# Changing a minibinder against UreF

The target was the urease accessory protein UreF from Steroidobacteraceae, or possibly one domain of it. UreF proteins help urease acquire its nickel.

Target sequence: MKDEPFALEWIAGVARCAIGTLDLPVLLRLHRAARLGDDDGLQRWGRFLLAARETEELRAEDRHMGSALARILRELGARLPSRNHPGYAEMFAVACVHWNIGEDEVLQAYAWAWAENQVLAAVKLVPLGQSAGQRMLHALVPLLEEIAVQAFDIDDEGIGACAVMQGLASARHETQYTRLFRS

Starting binder, 67 residues: MTFREIFEIYEEAVEMLIDSGGDAEAIFEEADNSQNSGFYKLILALVLVRFIVFFDDDDDDDDDDDE

Co-folded model of the target and the binder:
């Protein structure tokens, strides 16, 4: 069980300082831009978020997930911006507008989907058992609710302040973390 | 909507995809009949993204069992 508390604390730290202060406030702006048909705003905030990813590996992952979601949305008849290099959060916002999902739910769904992906990775890589994964997800819920609410209060100048600090730690930890979880 | 409700929708979406053998179009049509159909469709799309990313990591076409 030593590995479960370690993984949970790591995921919670990234959620609080990166997801909550960077991804979610940017996603709110992406959603508003998508709802208003503001393609320039979509592109501007999408590029902002992509540039904020600390490493090329993180940017490539973001683009890969964004491309996958864009492919699904295109198959389902959603209207996509034609000149984007689609990032995940940008396509997530487009999906939510297409399906009439409001701002509160957009942030909650994104935070949950992110957390679930992190927990799934921990289950596979550490490894942890399925019961450990479920415990971690349930333990994260209060934090996910908190950061989804707090994102509304972050103005443009506050976006990413904590994420810069967490991004530096994540870049170093991500290399060691991947090897540790694989062991 | 609460995170408990999100958990329930997600679990249902995963079961539907497994039971269907991955026929996403059929499942998306069935989601139209559910309460909160837009949210169900979002969750289904997110599950599909995971399948695409996890199982489509390899070179395309080279991994296909079909010739």
């Amino acid at each position: 069980m030593k590995d479960e508390p370690f993984a949970l604390e790591w995921i919670a730290g990234v959620a609080r300082c990166a997801i909550g202060t960077l991804d979610l406030p940017v996603l709110l702006r992406l959603h508003r831009a998508a709802r208003l048909g503001d393609d320039d705003g979509l592109q501007r905030w999408g590029r902002f978020l992509l540039a904020a990813r600390e490493t090329e590996e993180l940017r490539a992952e973001d683009r890969h997930m964004g491309s996958a979601l864009a492919r699904i949305l295109r198959e389902l008849g959603a209207r996509l911006p034609s000149r984007n290099h689609p990032g995940y959060a940008e396509m997530f916002a487009v999906a939510c507008v297409h399906w009439n999902i409001g701002e509160d739910e957009v942030l909650q769904a994104y935070a949950w989907a992110w957390a679930e992906n992190q927990v799934l990775a921990a289950v596979k890589l550490v490894p942890l058992g399925q019961s450990a994964g479920q415990r971690m997800l349930h333990a994260l819920v209060p934090l996910l609710e908190e950061i989804a609410v707090q994102a509304f209060d972050i103005d443009d100048e506050g976006i990413g302040a904590c994420a810069v600090m967490q991004g530096l730690a994540s870049a170093r930890h991500e290399t060691q973390y991947t090897r540790l979880f694989r062991s | 909507m609460t995170f408990r409700e999100i958990f329930e929708i997600y679990e249902e979406a995963v079961e539907m995809l497994i039971d269907s053998g991955g026929d996403a179009e059929a499942i998306f049509e069935e989601a139209d009949n559910s309460q909160n159909s837009g949210f169900y469709k979002l969750i289904l799309a997110l599950v599909l993204v995971r399948f695409i990313v996890f199982f489509d990591d390899d070179d395309d076409d080279d991994d296909d069992d079909d010739e």

The site was almost entirely helical. It combined aromatic target residues, including Y88, F92, W99 and W112, with aliphatic ones such as L69, I72 and V141 and polar ones such as H64, Q108, E116 and N117.

The starting binder laid helix 1 along the target's W112, while helix 3 ran from the target's I101 toward H64. Helix 2 reached the target's L76 and W99. All structures and effects on binding described here were computed rather than measured, and they may be mistaken.

## Trial 1: I52P+F54Y

I52P+F54Y left predicted binding to the target about unchanged. In binder helix 3, I52 had rested against the target's A68 and I72, and F54 against its L120. Neither replacement kept a steady contact, and binder V53 lost the target's H64 and M65, although binder F7 gained its Q134. Proline usually disrupts helices, so the tolerance suggested that this end of helix 3 contributed modestly. The starting design was retained.

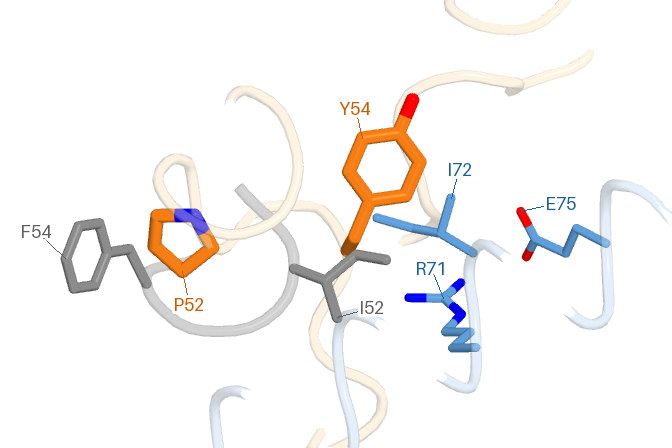
Binder I52P+F54Y near target R71, I72 and E75, with the old binder overlaid on the new pose, old side chains in gray, new ones in orange and target residues in blue. In every panel, a dashed line is a polar contact in that particular model; only those that persist from model to model count as bonds in the text.

## Trial 2: D58Y

Here D58Y was examined, and modelled binding was essentially unaffected. This binder loop position made no lasting contact as either aspartate or tyrosine, so the ring presumably had no surface to cover. The change was not kept.

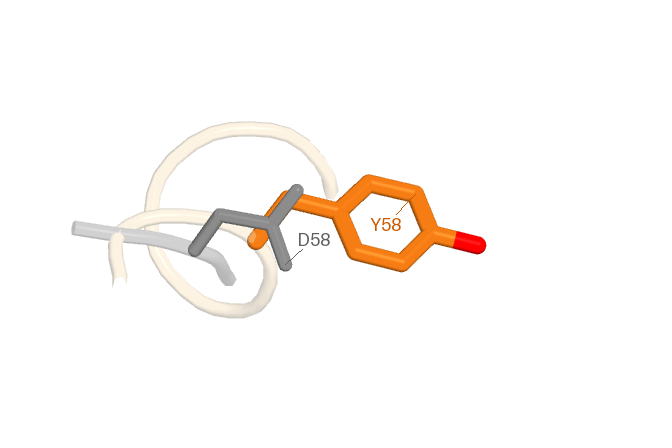
Binder D58Y, with no target residue near enough to draw.

## Trial 3: I6V+F54L

For the I6V+F54L variant, binding was predicted to stay much the same. In binder helix 1, I6 had touched the target's Q108 and W112, whereas the shorter valine reached only W112. In helix 3, leucine gave up F54's contact with the target's L120. Both lost contacts appeared dispensable, and neither change was adopted.

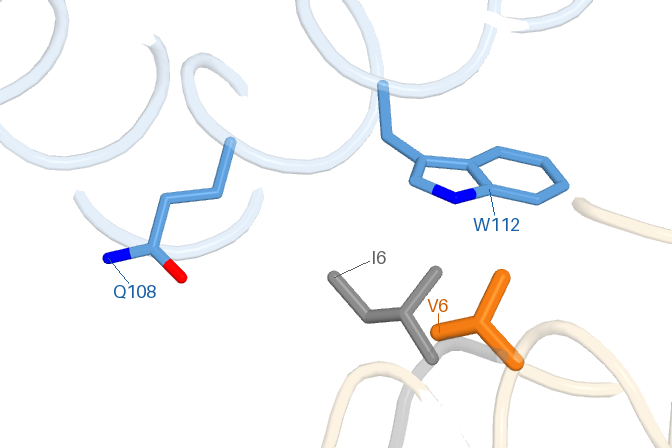
Binder I6V beside target Q108 and W112.

## Trial 4: G38F+V53Q

G38F+V53Q weakened predicted binding. In binder helix 3, G38 had just grazed the target's W99 and I101, while V53 had lain against its H64 and M65. The variant could not be placed reliably on the target, leaving its contacts unknown. Phenylalanine may have crowded a space suited to glycine, or polar glutamine may have made a poor neighbor for methionine. Both changes were discarded.

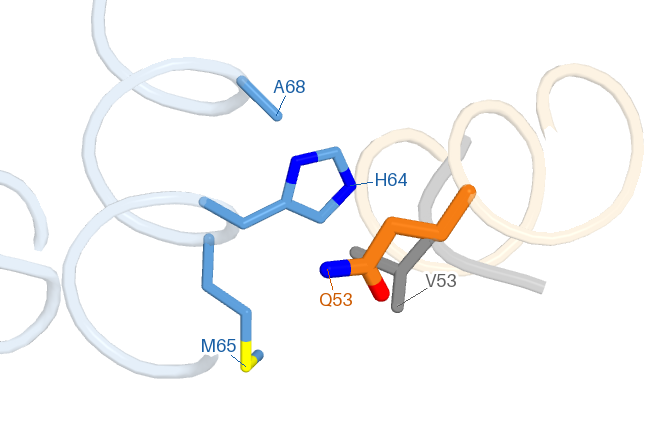
Binder V53Q with target H64, M65 and A68.

## Trial 5: F54R

This trial examined F54R, and computed binding was largely unaffected. The helix 3 position traded a hydrophobic contact with the target's L120 for a positive charge near its K124. Like charges repel, but a flexible arginine exposed to water may have softened that cost. The starting design remained the best design so far.

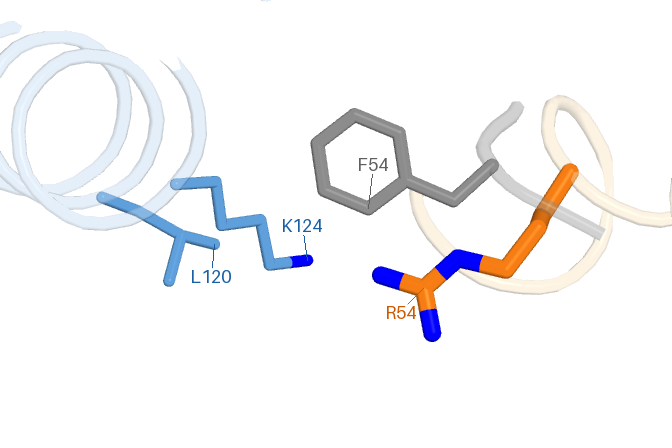
Binder F54R near target L120 and K124.

## Trial 6: V49L

With V49L, binding was expected to remain about level. In binder helix 3, V49 had met the target's A68 and L69, and leucine also reached M65 and Y88. However, binder L46, I52 and V53 lost the target's Y88, A68 and M65, respectively. The larger side chain seemed to take over its neighbors' contacts without a net benefit, and it was not kept.

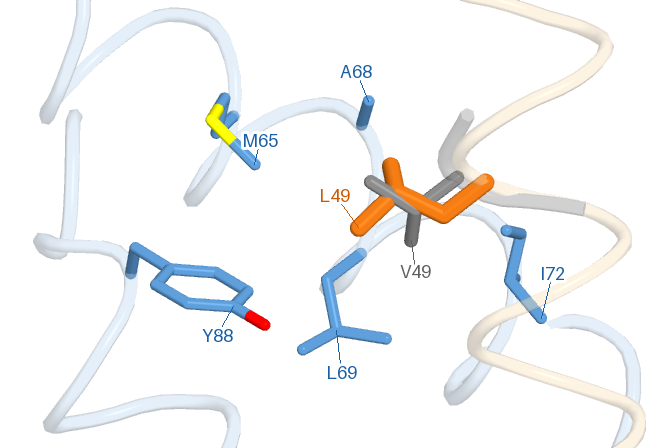
Binder V49L among target M65, A68, L69, I72 and Y88.

## Trial 7: F7K+D60P

F7K+D60P strengthened predicted binding. In binder helix 1, F7 had contacted the target's W112, L137, H138 and V141, while lysine retained only W112. Binder position 60, in helix 4, had no stable target contact before or after, and binder L42 lost the target's F92.

These losses did not explain the gain. Lysine can lay its carbon chain along a ring while keeping its charge in water, and proline may have altered the acidic tail, but neither change was tested alone. Both were carried forward.

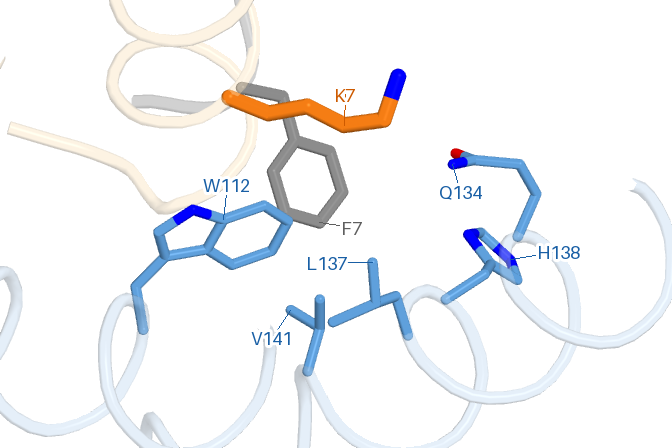
Binder F7K with target W112, Q134, L137, H138 and V141.

## Trial 8: F3L+K41W

Next came F3L+K41W, which diminished modelled binding relative to the best design so far. In binder helix 1, F3 had nestled among the target's Q108, W112, V141, L144 and E145. Leucine lost W112, despite adding a backbone hydrogen bond to Q108. In helix 3, tryptophan met the target's W99 just as K41 had.

Binder I6 gained the target's A109, but binder F28 lost its W99 and L48 its I72. The cost may have come from removing the ring at position 3 or from W41 displacing F28. The pair was dropped.

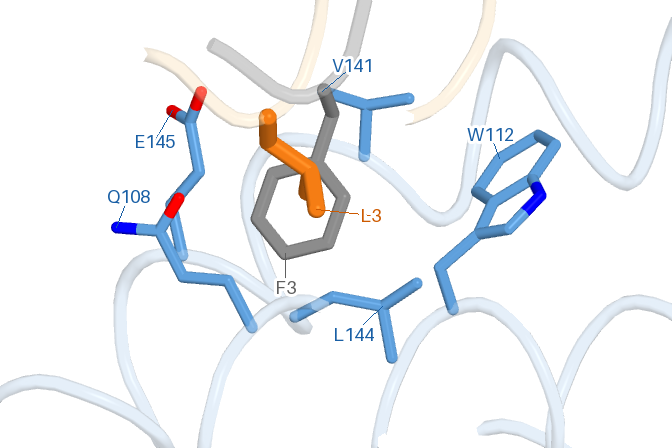
Binder F3L among target Q108, W112, V141, L144 and E145.

## Trial 9: L46V

For the L46V variant, predicted binding improved. In binder helix 3, leucine had touched the target's Y88 and F92, and valine kept only F92. Meanwhile binder L42 regained the target's F92, and binder D56 settled against its H64 with a hydrogen bond, although binder R50 lost its L120.

Because this change came alone, the gain could be assigned to it. The smaller side chain perhaps let the whole helix seat more comfortably. L46V joined F7K+D60P in the best design so far.

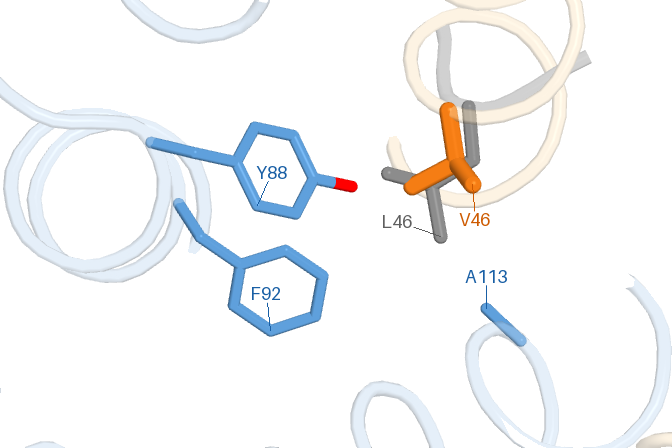
Binder L46V beside target Y88, F92 and A113.

## Trial 10: L42I+L48F

L42I+L48F greatly weakened predicted binding. Both helix 3 positions kept their target partners: F92, C96, W99 and I101 for position 42, and I72 for position 48. Binder V46 gained the target's A113, while binder F39 lost its I101.

Such small shifts did not account for so large a decline. Isoleucine's branch near the backbone, or phenylalanine's bulk, may have fitted the same surfaces less well. Neither was retained.

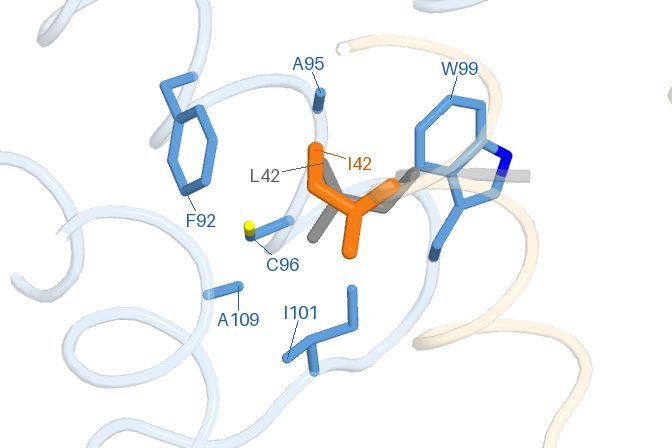
Binder L42I among target F92, A95, C96, W99, I101 and A109.

## Trial 11: F3V+A45M

Here F3V+A45M was examined, and computed binding was sharply diminished. In binder helix 1, valine kept F3's partners and added backbone hydrogen bonds to the target's Q108 and E145. In helix 3, A45 had touched only the target's W99, whereas methionine also reached L69, I72, L73 and A95.

Helix 1 gained further contacts, but binder F39 lost the target's A109, L48 lost its I72, and D56 lost the hydrogen bond to its H64. Methionine may have wedged helix 3 out of position, or valine may have underfilled the space left by the ring. The pair was rejected.

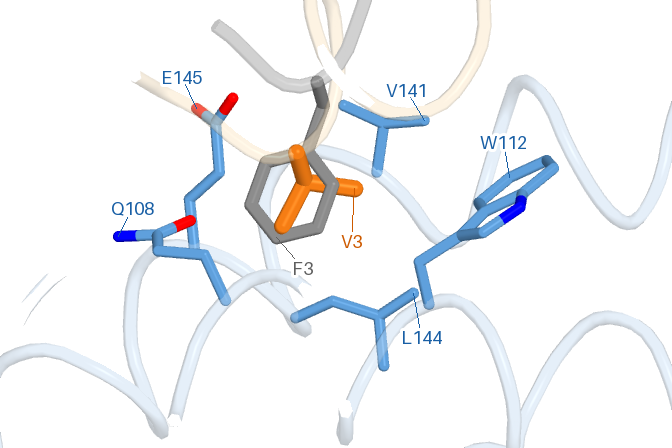
Binder F3V with target Q108, W112, V141, L144 and E145.

## Trial 12: F28W+R50Y

For the F28W+R50Y variant, binding was predicted to deteriorate. In binder helix 2, tryptophan preserved the contacts F28 then made with the target's I72, L76 and W99. In helix 3, R50 had hydrogen-bonded to the target's N117. Tyrosine instead leaned against its M65, A113 and N117 and hydrogen-bonded to the A113 backbone, while binder D56 left the target's H64.

Removing a positive charge near the target's E116 may have hurt, though the larger ring at position 28 could also have contributed. Neither change was kept.

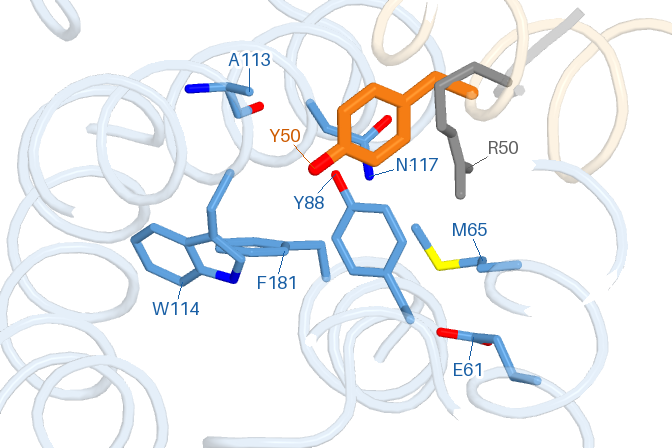
Binder R50Y amid target residues including M65, A113 and N117.

## Trial 13: Y10W+A24I

Y10W+A24I strengthened modelled binding. In binder helix 1, tryptophan met the same target residues as Y10, namely W112, A113 and E116. In helix 2, A24 had made no persistent contact, and isoleucine only brushed the target's E75. Binder F28 lost the target's I72.

The broader ring plausibly covered its patch more fully, but isoleucine might also have helped within the binder, and their effects were not separated. Both entered the best design so far.

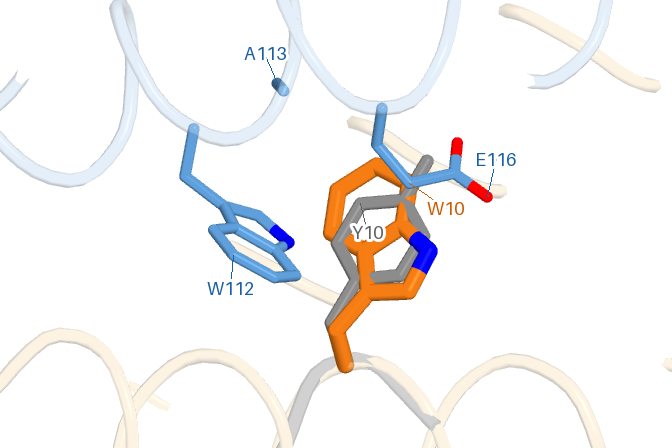
Binder Y10W beside target W112, A113 and E116.

## Trial 14: F39M+K41R

This trial examined F39M+K41R, which reduced predicted binding. In binder helix 3, F39 had covered the target's I101, E105 and A109, but methionine no longer reached I101. Arginine preserved K41's charge and its contact with the target's W99. Replacing a rigid ring with a flexible chain was a plausible cause, although arginine could not be ruled out. The pair was set aside.

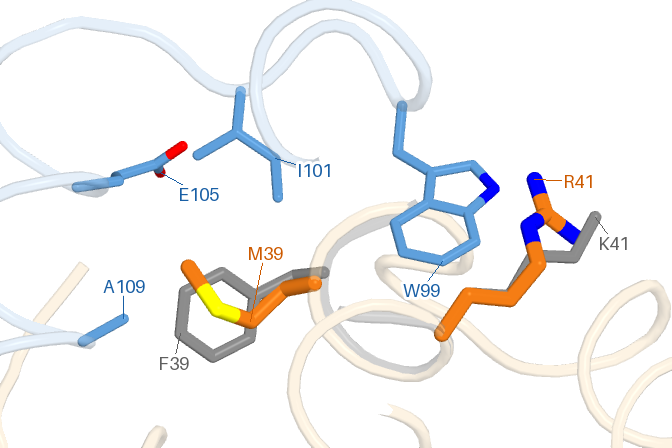
Binder F39M+K41R with target W99, I101, E105 and A109.

## Trial 15: D58Y

When D58Y was repeated on the best design so far, predicted binding again stayed about the same. Neither side chain at this binder loop position engaged the target consistently, which suggested that it still lay outside the interface. Aspartate was retained.

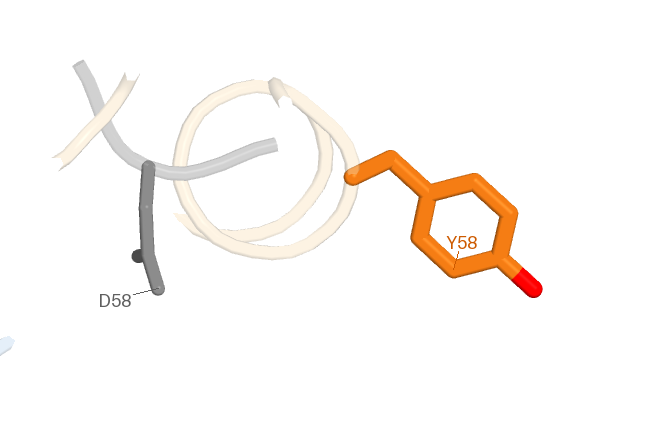
Binder D58Y, with the old binder overlaid on the new pose and no target residue near enough to draw.

## The final design

The overall best came from trial 13 and carried F7K+Y10W+A24I+L46V+D60P. Its predicted binding was far better than that of the starting design, and its interface was modelled with confidence.

Final sequence: MTFREIKEIWEEAVEMLIDSGGDIEAIFEEADNSQNSGFYKLILAVVLVRFIVFFDDDDPDDDDDDE

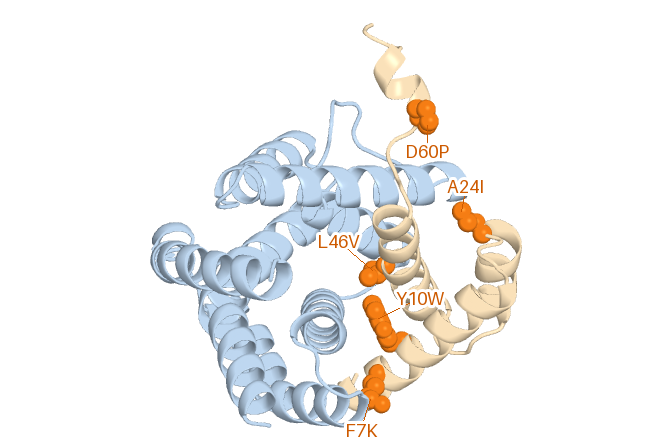
The whole final complex, with the target in pale blue, the binder in pale orange and side chains that differ from the start as orange spheres.

## What this target wanted from a binder

The predictions favored aromatic residues at binder positions 3 and 10 in helix 1, with F3 between the target's W112 and V141, and W10 over its W112, A113 and E116. Binder position 6 accepted isoleucine or valine, and position 7 needed no ring.

Along helix 3, the favored design placed aromatic F39 against the target's I101, L42 between its F92 and W99, and small side chains at 45 and 46. Valine at 46 was the only change shown to improve predicted binding on its own. Binder F28 and K41 also met the target's W99, while aliphatic L48, V49, I52 and V53 followed the target helix from H64 to I72. For polar contacts, binder R50 formed a salt bridge with the target's E116, and binder D56 hydrogen-bonded to its H64.

The predictions argued against extra bulk at binder positions 28, 38, 41, 45 and 48, removal of the rings at 3 and 39, isoleucine at 42, tyrosine at 50 and glutamine at 53, although each warning came from paired changes. Changes at 54 and 58 made little difference. Overall, a side chain's fit appeared to matter more than how many target residues it reached.